User: The target is the DUF4145 domain-containing protein from Chlorobaculum limnaeum.

Target sequence: MRKIYSQAISSYNCGLYEPCVIMCRKTLEAICVEFGIKKGDLKSRLVLLEKNGIIDQKLLSWSDELRMIGNDAAHDMCVLIEKSDAQDAIDFLDAILLYVFLLDKKFQDFKNRRISKNA

Starting minibinder sequence: SSALFRRVFLKMALKLKAYQNAGNNYNDADKSLDVIRDVFVKELGEKRWKKFRKKFKKLHKIAYKEGGGDVTFLDMLEILHALLTETIAEMN

Predicted complex (target, then binder):
């Protein structure tokens, strides 16, 4: 997850907005995997995140918007992804990450593995 | 304690996000600390700030090196989560 997120931010900083939104979608997929939701299409996996209490309905709506933007960028080369679209994708992703970090036990275990490995 | 953690963490994270949205980055540890200092002092007390700041700079340096010279919002969330968890646990 962290590496894919960093690639999204790096792409944005380099003015590569289409790669940015694609990497934001991939990060959202990685969040699903971190919570044990590995099966189904991304839309159904996001619904399970909400049903499991990992995100609320508002965040589900935002994650679905992020999914659709990322899917359009990956599959429809005629779709123009502008800086504001990429900024919106990052903002939605950051909001989801912030909410997930407010959950105690599961995300603490994930964070401890990353920090401990590099300390 | 859980309510305190969530309140302080959210306030700091929102300030860091607003700082980034204003066109800034997190690559300077002291500037990043300036963003969250007033929240920390108000909620956790000034006497705990020195220890928190020292540990923050250590973790920030690791994130900076691992990120190839870029510290991200996710890095900041990870650092804040670790340090606030520790600080609040020490308050008992």
């Amino acid at each position: 997850m962290r590496k894919i997120y960093s690639q999204a931010i790096s792409s944005y900083n380099c003015g590569l907005y289409e790669p940015c939104v694609i990497m934001c979608r991939k990060t959202l997929e990685a969040i699903c995997v971190e919570f044990g939701i590995k099966k189904g299409d991304l839309k159904s996996r996001l619904v399970l995140l909400e049903k499991n209490g990992i995100i609320d309905q508002k965040l589900l709506s935002w994650s679905d918007e992020l999914r659709m933007i990322g899917n359009d960028a990956a599959h429809d080369m005629c779709v123009l992804i502008e800086k504001s679209d990429a900024q919106d994708a990052i903002d939605f992703l950051d909001a989801i990450l912030l909410y997930v970090f407010l959950l105690d036990k599961k995300f603490q275990d994930f964070k401890n593995r990353r920090i401990s490995k590099n300390a | 304690s859980s309510a305190l953690f969530r309140r302080v963490f959210l306030k700091m994270a929102l300030k860091l996000k607003a700082y980034q949205n204003a066109g800034n980055n997190y690559n300077d540890a002291d500037k990043s600390l300036d963003v969250i200092r007033d929240v920390f002092v108000k909620e956790l007390g000034e006497k705990r700030w020195k220890k928190f700041r020292k540990k923050f700079k250590k973790l920030h340096k690791i994130a900076y090196k691992e990120g190839g010279g870029d510290v991200t919002f996710l890095d900041m969330l990870e650092i804040l989560h670790a340090l606030l968890t520790e600080t609040i646990a020490e308050m008992n």

Reply: Every structure and binding outcome here is a computed prediction, not a measurement.

User: What is the predicted binding consequence of the binder mutation S32->V?

Reply: Improvement. Position 32, in helix 2, has no steady target contact as serine or valine, and elsewhere the binder's E66 loses its salt bridge to the target's R2. The contacts don't explain the gain. This mutant becomes the running best.

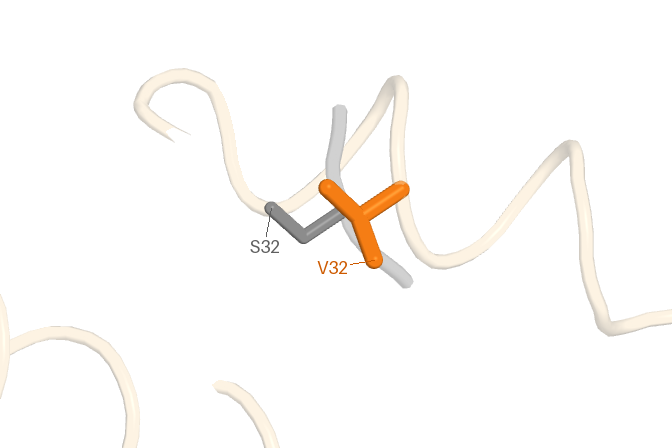
S32->V, with the old side chain in gray and the new in orange; target residues are blue in close-ups, but none is near enough to draw here. Here and below, any dashes link polar atoms that lie close in one sampled model; only those that persist from model to model count as bonds in the text.

User: How would you describe the impact of A22->Q on binding?

Reply: Negligible, the predictions say. Neither side chain at this helix 1 position keeps a contact with the target. The binder's E78 gains a backbone hydrogen bond with the target's K111, to no apparent benefit. The running best keeps A22.

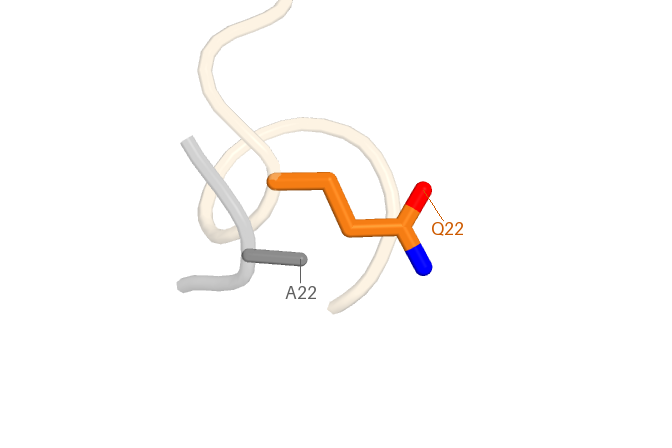
A22->Q, with no target residue close enough to draw.

User: Does L77->M disrupt the binder's association with the target?

Reply: Yes, predicted association is weakened. L77, in helix 4, rests against the target's hydrophobic L97, L98 and F101. Methionine reaches the same three, so the contacts alone don't account for the decline. Its longer, more flexible chain may fit less snugly than branched leucine. L77 stays.

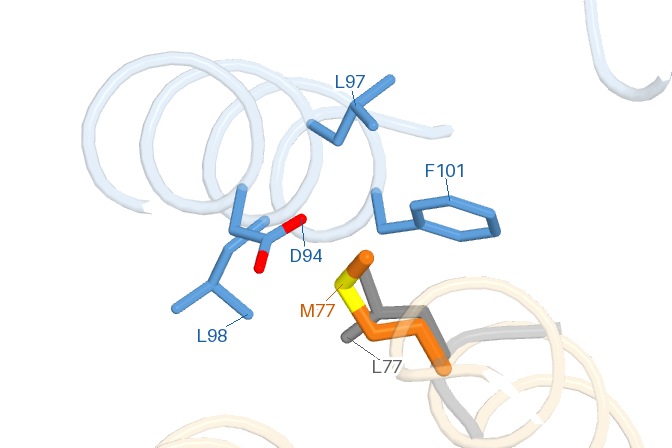
L77->M beside the target's D94, L97, L98 and F101.

User: True or false: K17->F makes the design a weaker binder.

Reply: True, it is predicted to be far weaker. From helix 1, K17 lies against the target's D91 and D94 and forms salt bridges with both. The mutant has no reliable pose, so its contacts can't be read. The likely cause is that an uncharged ring leaves two acidic groups without their positive partner. K17 stays.

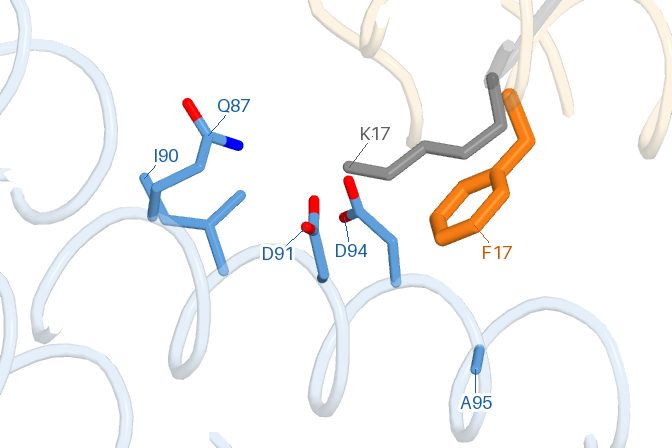
K17->F with the target's Q87, I90, D91, D94 and A95.

User: Is the E46->D mutant a stronger binder?

Reply: No, it is expected to bind about as well. The mutation shortens an acidic side chain in helix 3, and neither form holds on to the target. The binder's L74 loses touch with the target's M1, apparently at little cost. The running best is unchanged.

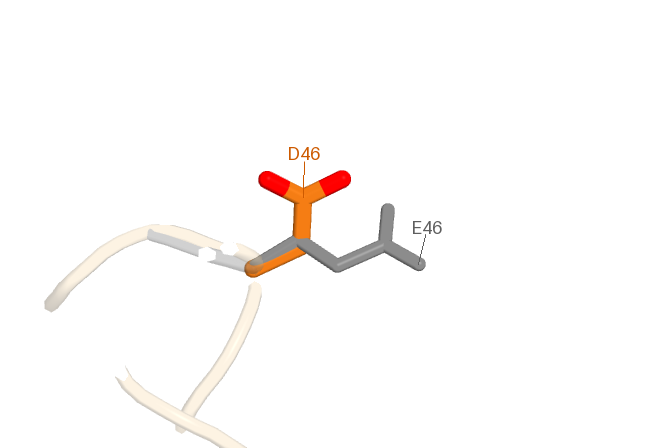
E46->D, with the old binder laid onto the new pose and no target residue near enough to draw.

User: What is F9->Y predicted to do to binding?

Reply: Weaken it. F9, in helix 1, nestles against the target's L98, F101 and L102. Tyrosine keeps all three and adds a hydrogen bond to the backbone of L98. That bond may not repay the cost of taking a hydroxyl out of water and fitting it into a greasy patch. F9 stays.

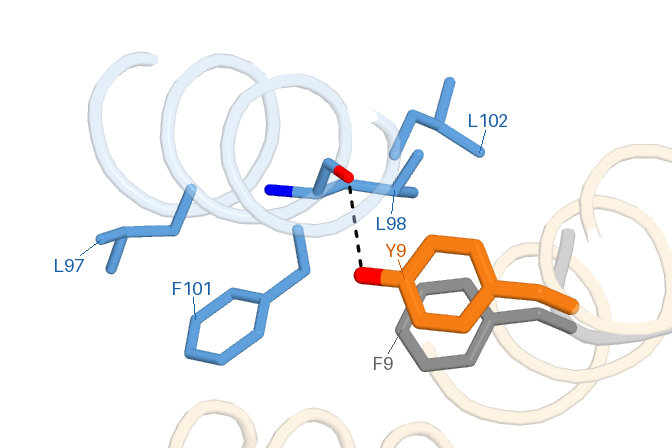
F9->Y with the target's L97, L98, F101 and L102.

User: What impact does N25->S have on binding?

Reply: Next to none is predicted. One small polar residue replaces another in a loop, with no lasting target contact before or after. The mutation is not kept.

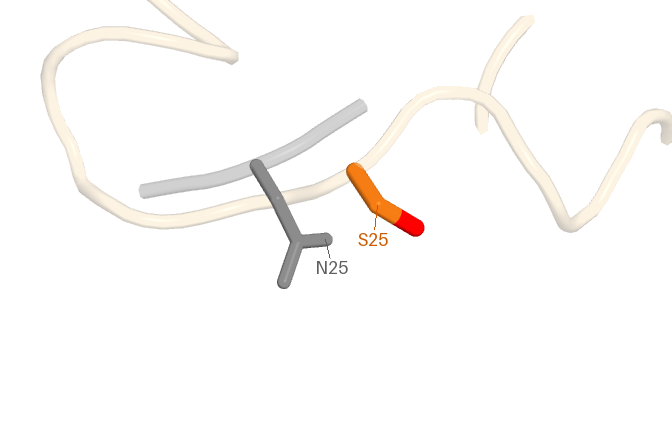
N25->S, with no target residue within drawing range.

User: Does L74->I disrupt association with the target?

Reply: Yes, severely, according to the predictions. L74, in helix 4, is centrally placed, touching the target's M1, R2, Y5, L97 and F101. With isoleucine, no dependable pose emerges. The two residues are the same size, but isoleucine branches closer to the backbone, which suggests that this site is sensitive to shape. L74 stays.

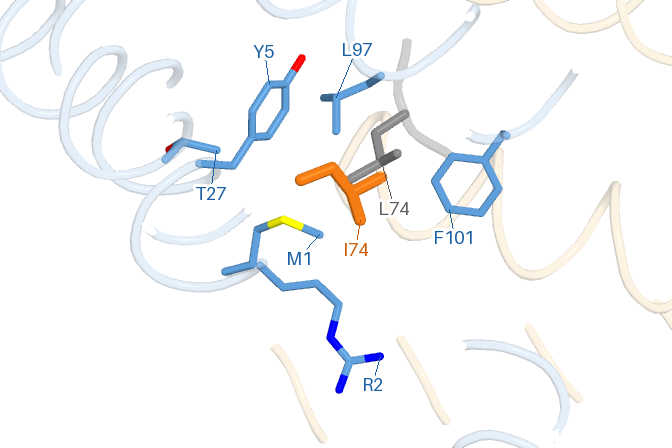
L74->I with the target's M1, R2, Y5, T27, L97 and F101.

User: True or false: L10->A weakens binding.

Reply: False; predicted binding barely shifts. In the running best, L10 of helix 1 leans on the target's L98 and L102, whereas alanine only grazes L102. Leucine's packing here therefore seems to add little overall. The mutation is not carried forward.

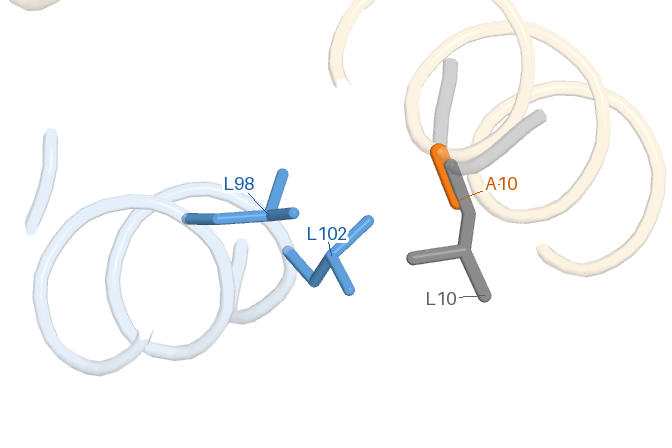
L10->A beside the target's L98 and L102.

User: Is the L10->K mutant a stronger binder?

Reply: Yes, it is predicted to be stronger. Lysine gives up leucine's contact with the target's L98 but still lies against L102. No new salt bridge appears, so the contacts leave the gain unexplained. Perhaps this is an edge position, where lysine's carbon chain can pack while its charge stays in water. L10->K joins S32->V in the running best.

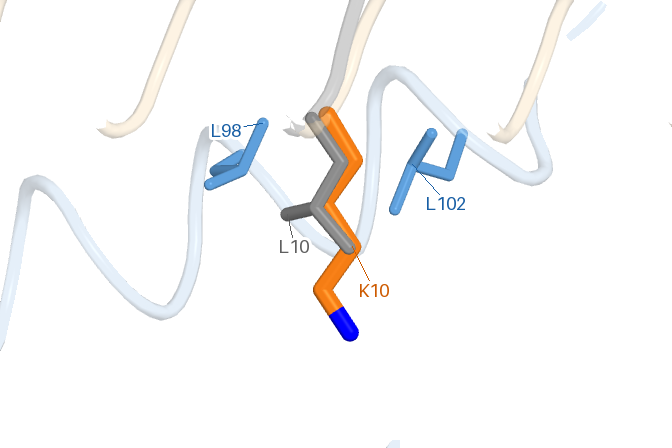
L10->K beside the target's L98 and L102.

User: Give the predicted binding consequence of L59->R.

Reply: None. Position 59, in helix 3, makes no steady target contact as leucine, and the longer, positively charged arginine finds none either. The running best keeps L59.

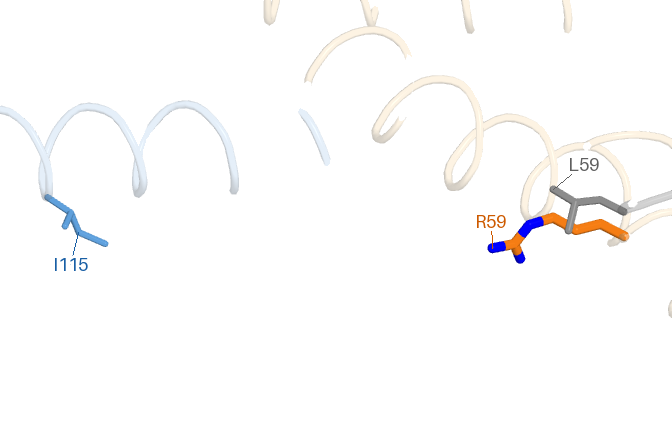
L59->R near the target's I115.

User: How would you describe the impact of R6->K?

Reply: Negligible, most likely, going by the prediction. Both side chains reach from helix 1 to rest on the target's L102. That contact presumably uses the carbon stem, which either residue supplies. R6 stays.

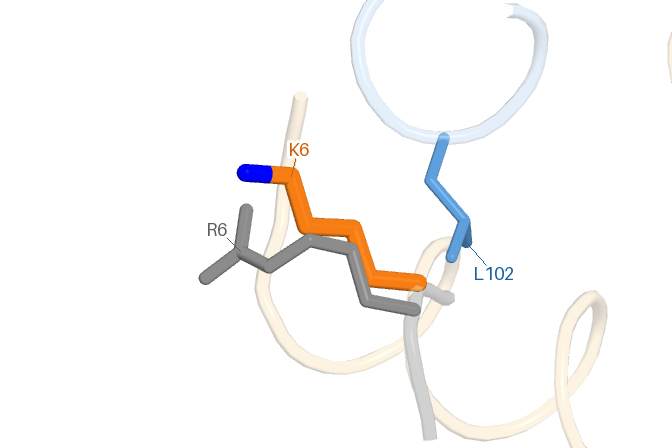
R6->K beside the target's L102.

User: Does L77->Q disrupt the association?

Reply: Yes, the predicted disruption is large. Glutamine still touches the target's L97 and F101, but trades leucine's packing against L98 for a hydrogen bond to that residue's backbone. Elsewhere, the binder's A13 loses contact with the target's L98, the binder's K17 stops packing against the target's D91, and the binder's D75 loses its salt bridge to the target's R2.

A polar amide in this hydrophobic spot seems to unsettle the wider interface. Since methionine also falls short, both shape and oiliness probably matter. L77 stays.

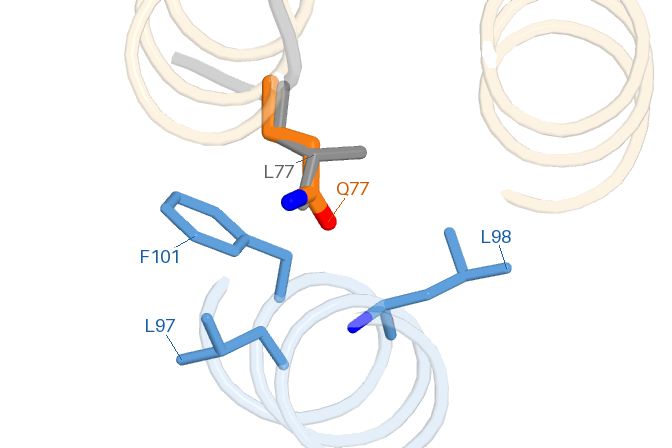
L77->Q with the target's L97, L98 and F101.

User: True or false: F9->L makes the design a weaker binder.

Reply: False; its computed binding hardly moves. Leucine keeps phenylalanine's contacts with the target's F101 and L102 and drops the one with L98. Set beside the tyrosine result, this suggests that staying nonpolar matters more than having a ring. The running best keeps F9.

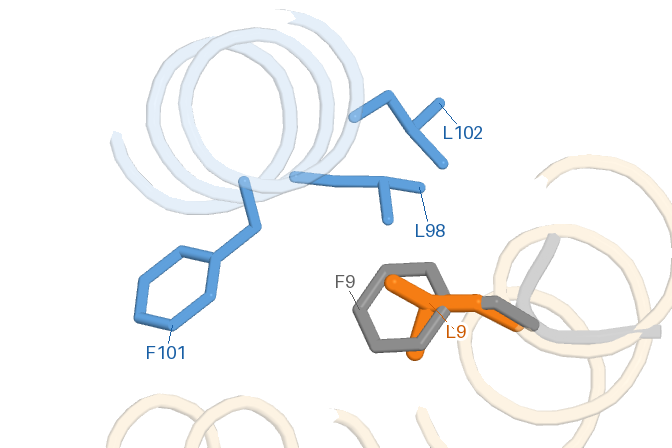
F9->L with the target's L98, F101 and L102.

User: Is the E66->Q mutant a stronger binder?

Reply: No, it is modelled to bind about as well. E66, in helix 3, has no steady target contact in the running best, and glutamine makes none, so removing the charge breaks no lasting bond. E66 stays.

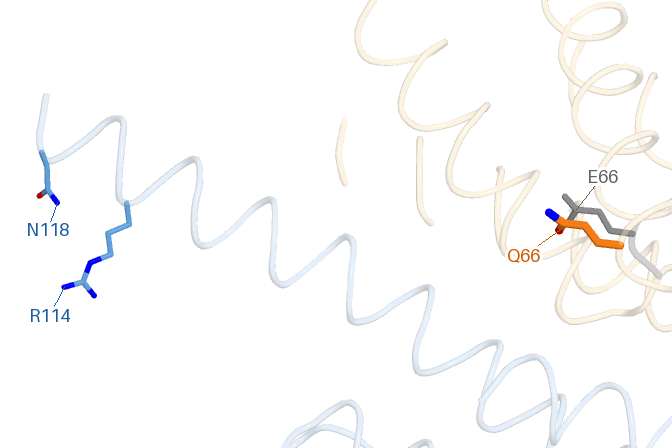
E66->Q near the target's R114 and N118.

User: What is the predicted consequence of D70->L for binding?

Reply: Improvement. D70, in the loop before helix 4, hydrogen-bonds to the target's N13. Leucine gives that up and settles against the target's I9. Covering a hydrophobic side chain is plausibly worth more than a hydrogen bond that water can replace. D70->L joins S32->V and L10->K in the running best.

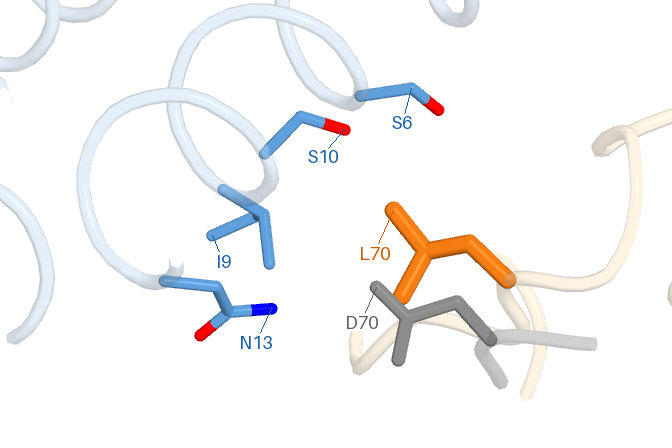
D70->L with the target's S6, I9, S10 and N13.

User: How would you describe the impact of F73->I on binding?

Reply: Negative, by the predictions. F73, in helix 4, lies against the target's D94, while isoleucine touches the target's Y5 instead. The binder's L70 also picks up the target's S10. The new contacts apparently don't make up for the broad ring, which may help shield the salt bridge between the binder's K17 and the target's D94. F73 stays.

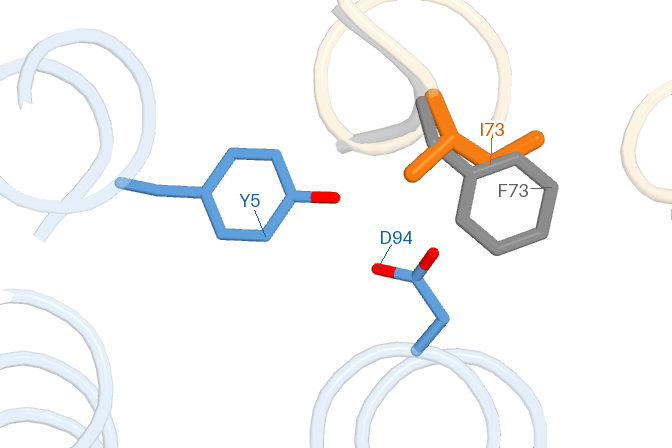
F73->I with the target's Y5 and D94.

User: Does F9->M disrupt association with the target?

Reply: No, predicted association is essentially unaffected. Like leucine, methionine holds the target's F101 and L102 and lets go of L98, which again suggests that the position accepts several nonpolar shapes. The running best keeps F9.

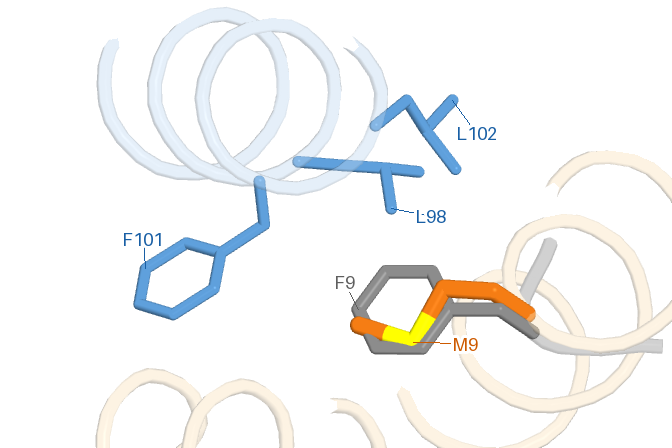
F9->M with the target's L98, F101 and L102.

User: Which design is best overall, and what does this target want from a binder?

Reply: The best carries S32->V, L10->K and D70->L. It has a confidently modelled interface and is predicted to bind far better than the starting design.

Its sequence: SSALFRRVFKKMALKLKAYQNAGNNYNDADKVLDVIRDVFVKELGEKRWKKFRKKFKKLHKIAYKEGGGLVTFLDMLEILHALLTETIAEMN

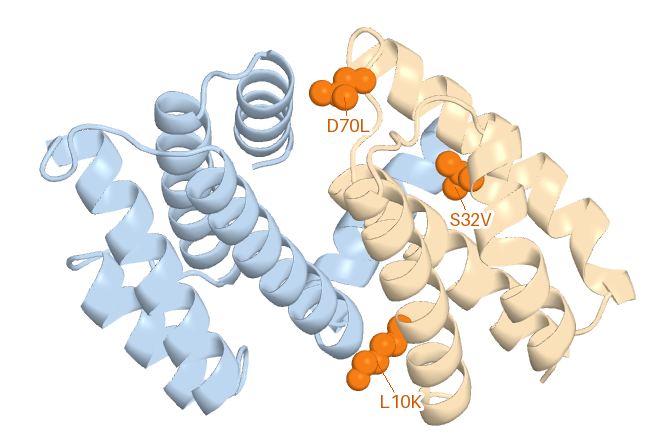
The whole final complex, with the target in pale blue, the binder in pale orange and the side chains that differ from the start as orange spheres.

The predictions favor a close hydrophobic fit from binder helices 1 and 4 over the target's L97, L98, F101 and L102, extending to its Y5 and I9. Leucine is preferred at binder positions 74 and 77, and also at 70, where it covers the target's I9. Position 9 accepts phenylalanine, leucine or methionine, while 73 does better with phenylalanine than isoleucine.

Beside this patch, the predictions favor lysine at binder position 17, paired with the target's D91 and D94. The binder's E66, D75 and E78 also form salt bridges with the target's basic R2, K111 and R114 in the final model, though E66's pairing comes and goes and the other two are untested. Lysine at binder position 10 and valine at 32 are favored for reasons the contacts don't reveal. The substitutions tried at 6, 22, 25, 46 and 59 make little difference.

The predictions argue against reshaping the binder's L74 or L77, replacing its K17 with an uncharged ring, or putting polar groups at 9 or 77, even when they gain a hydrogen bond.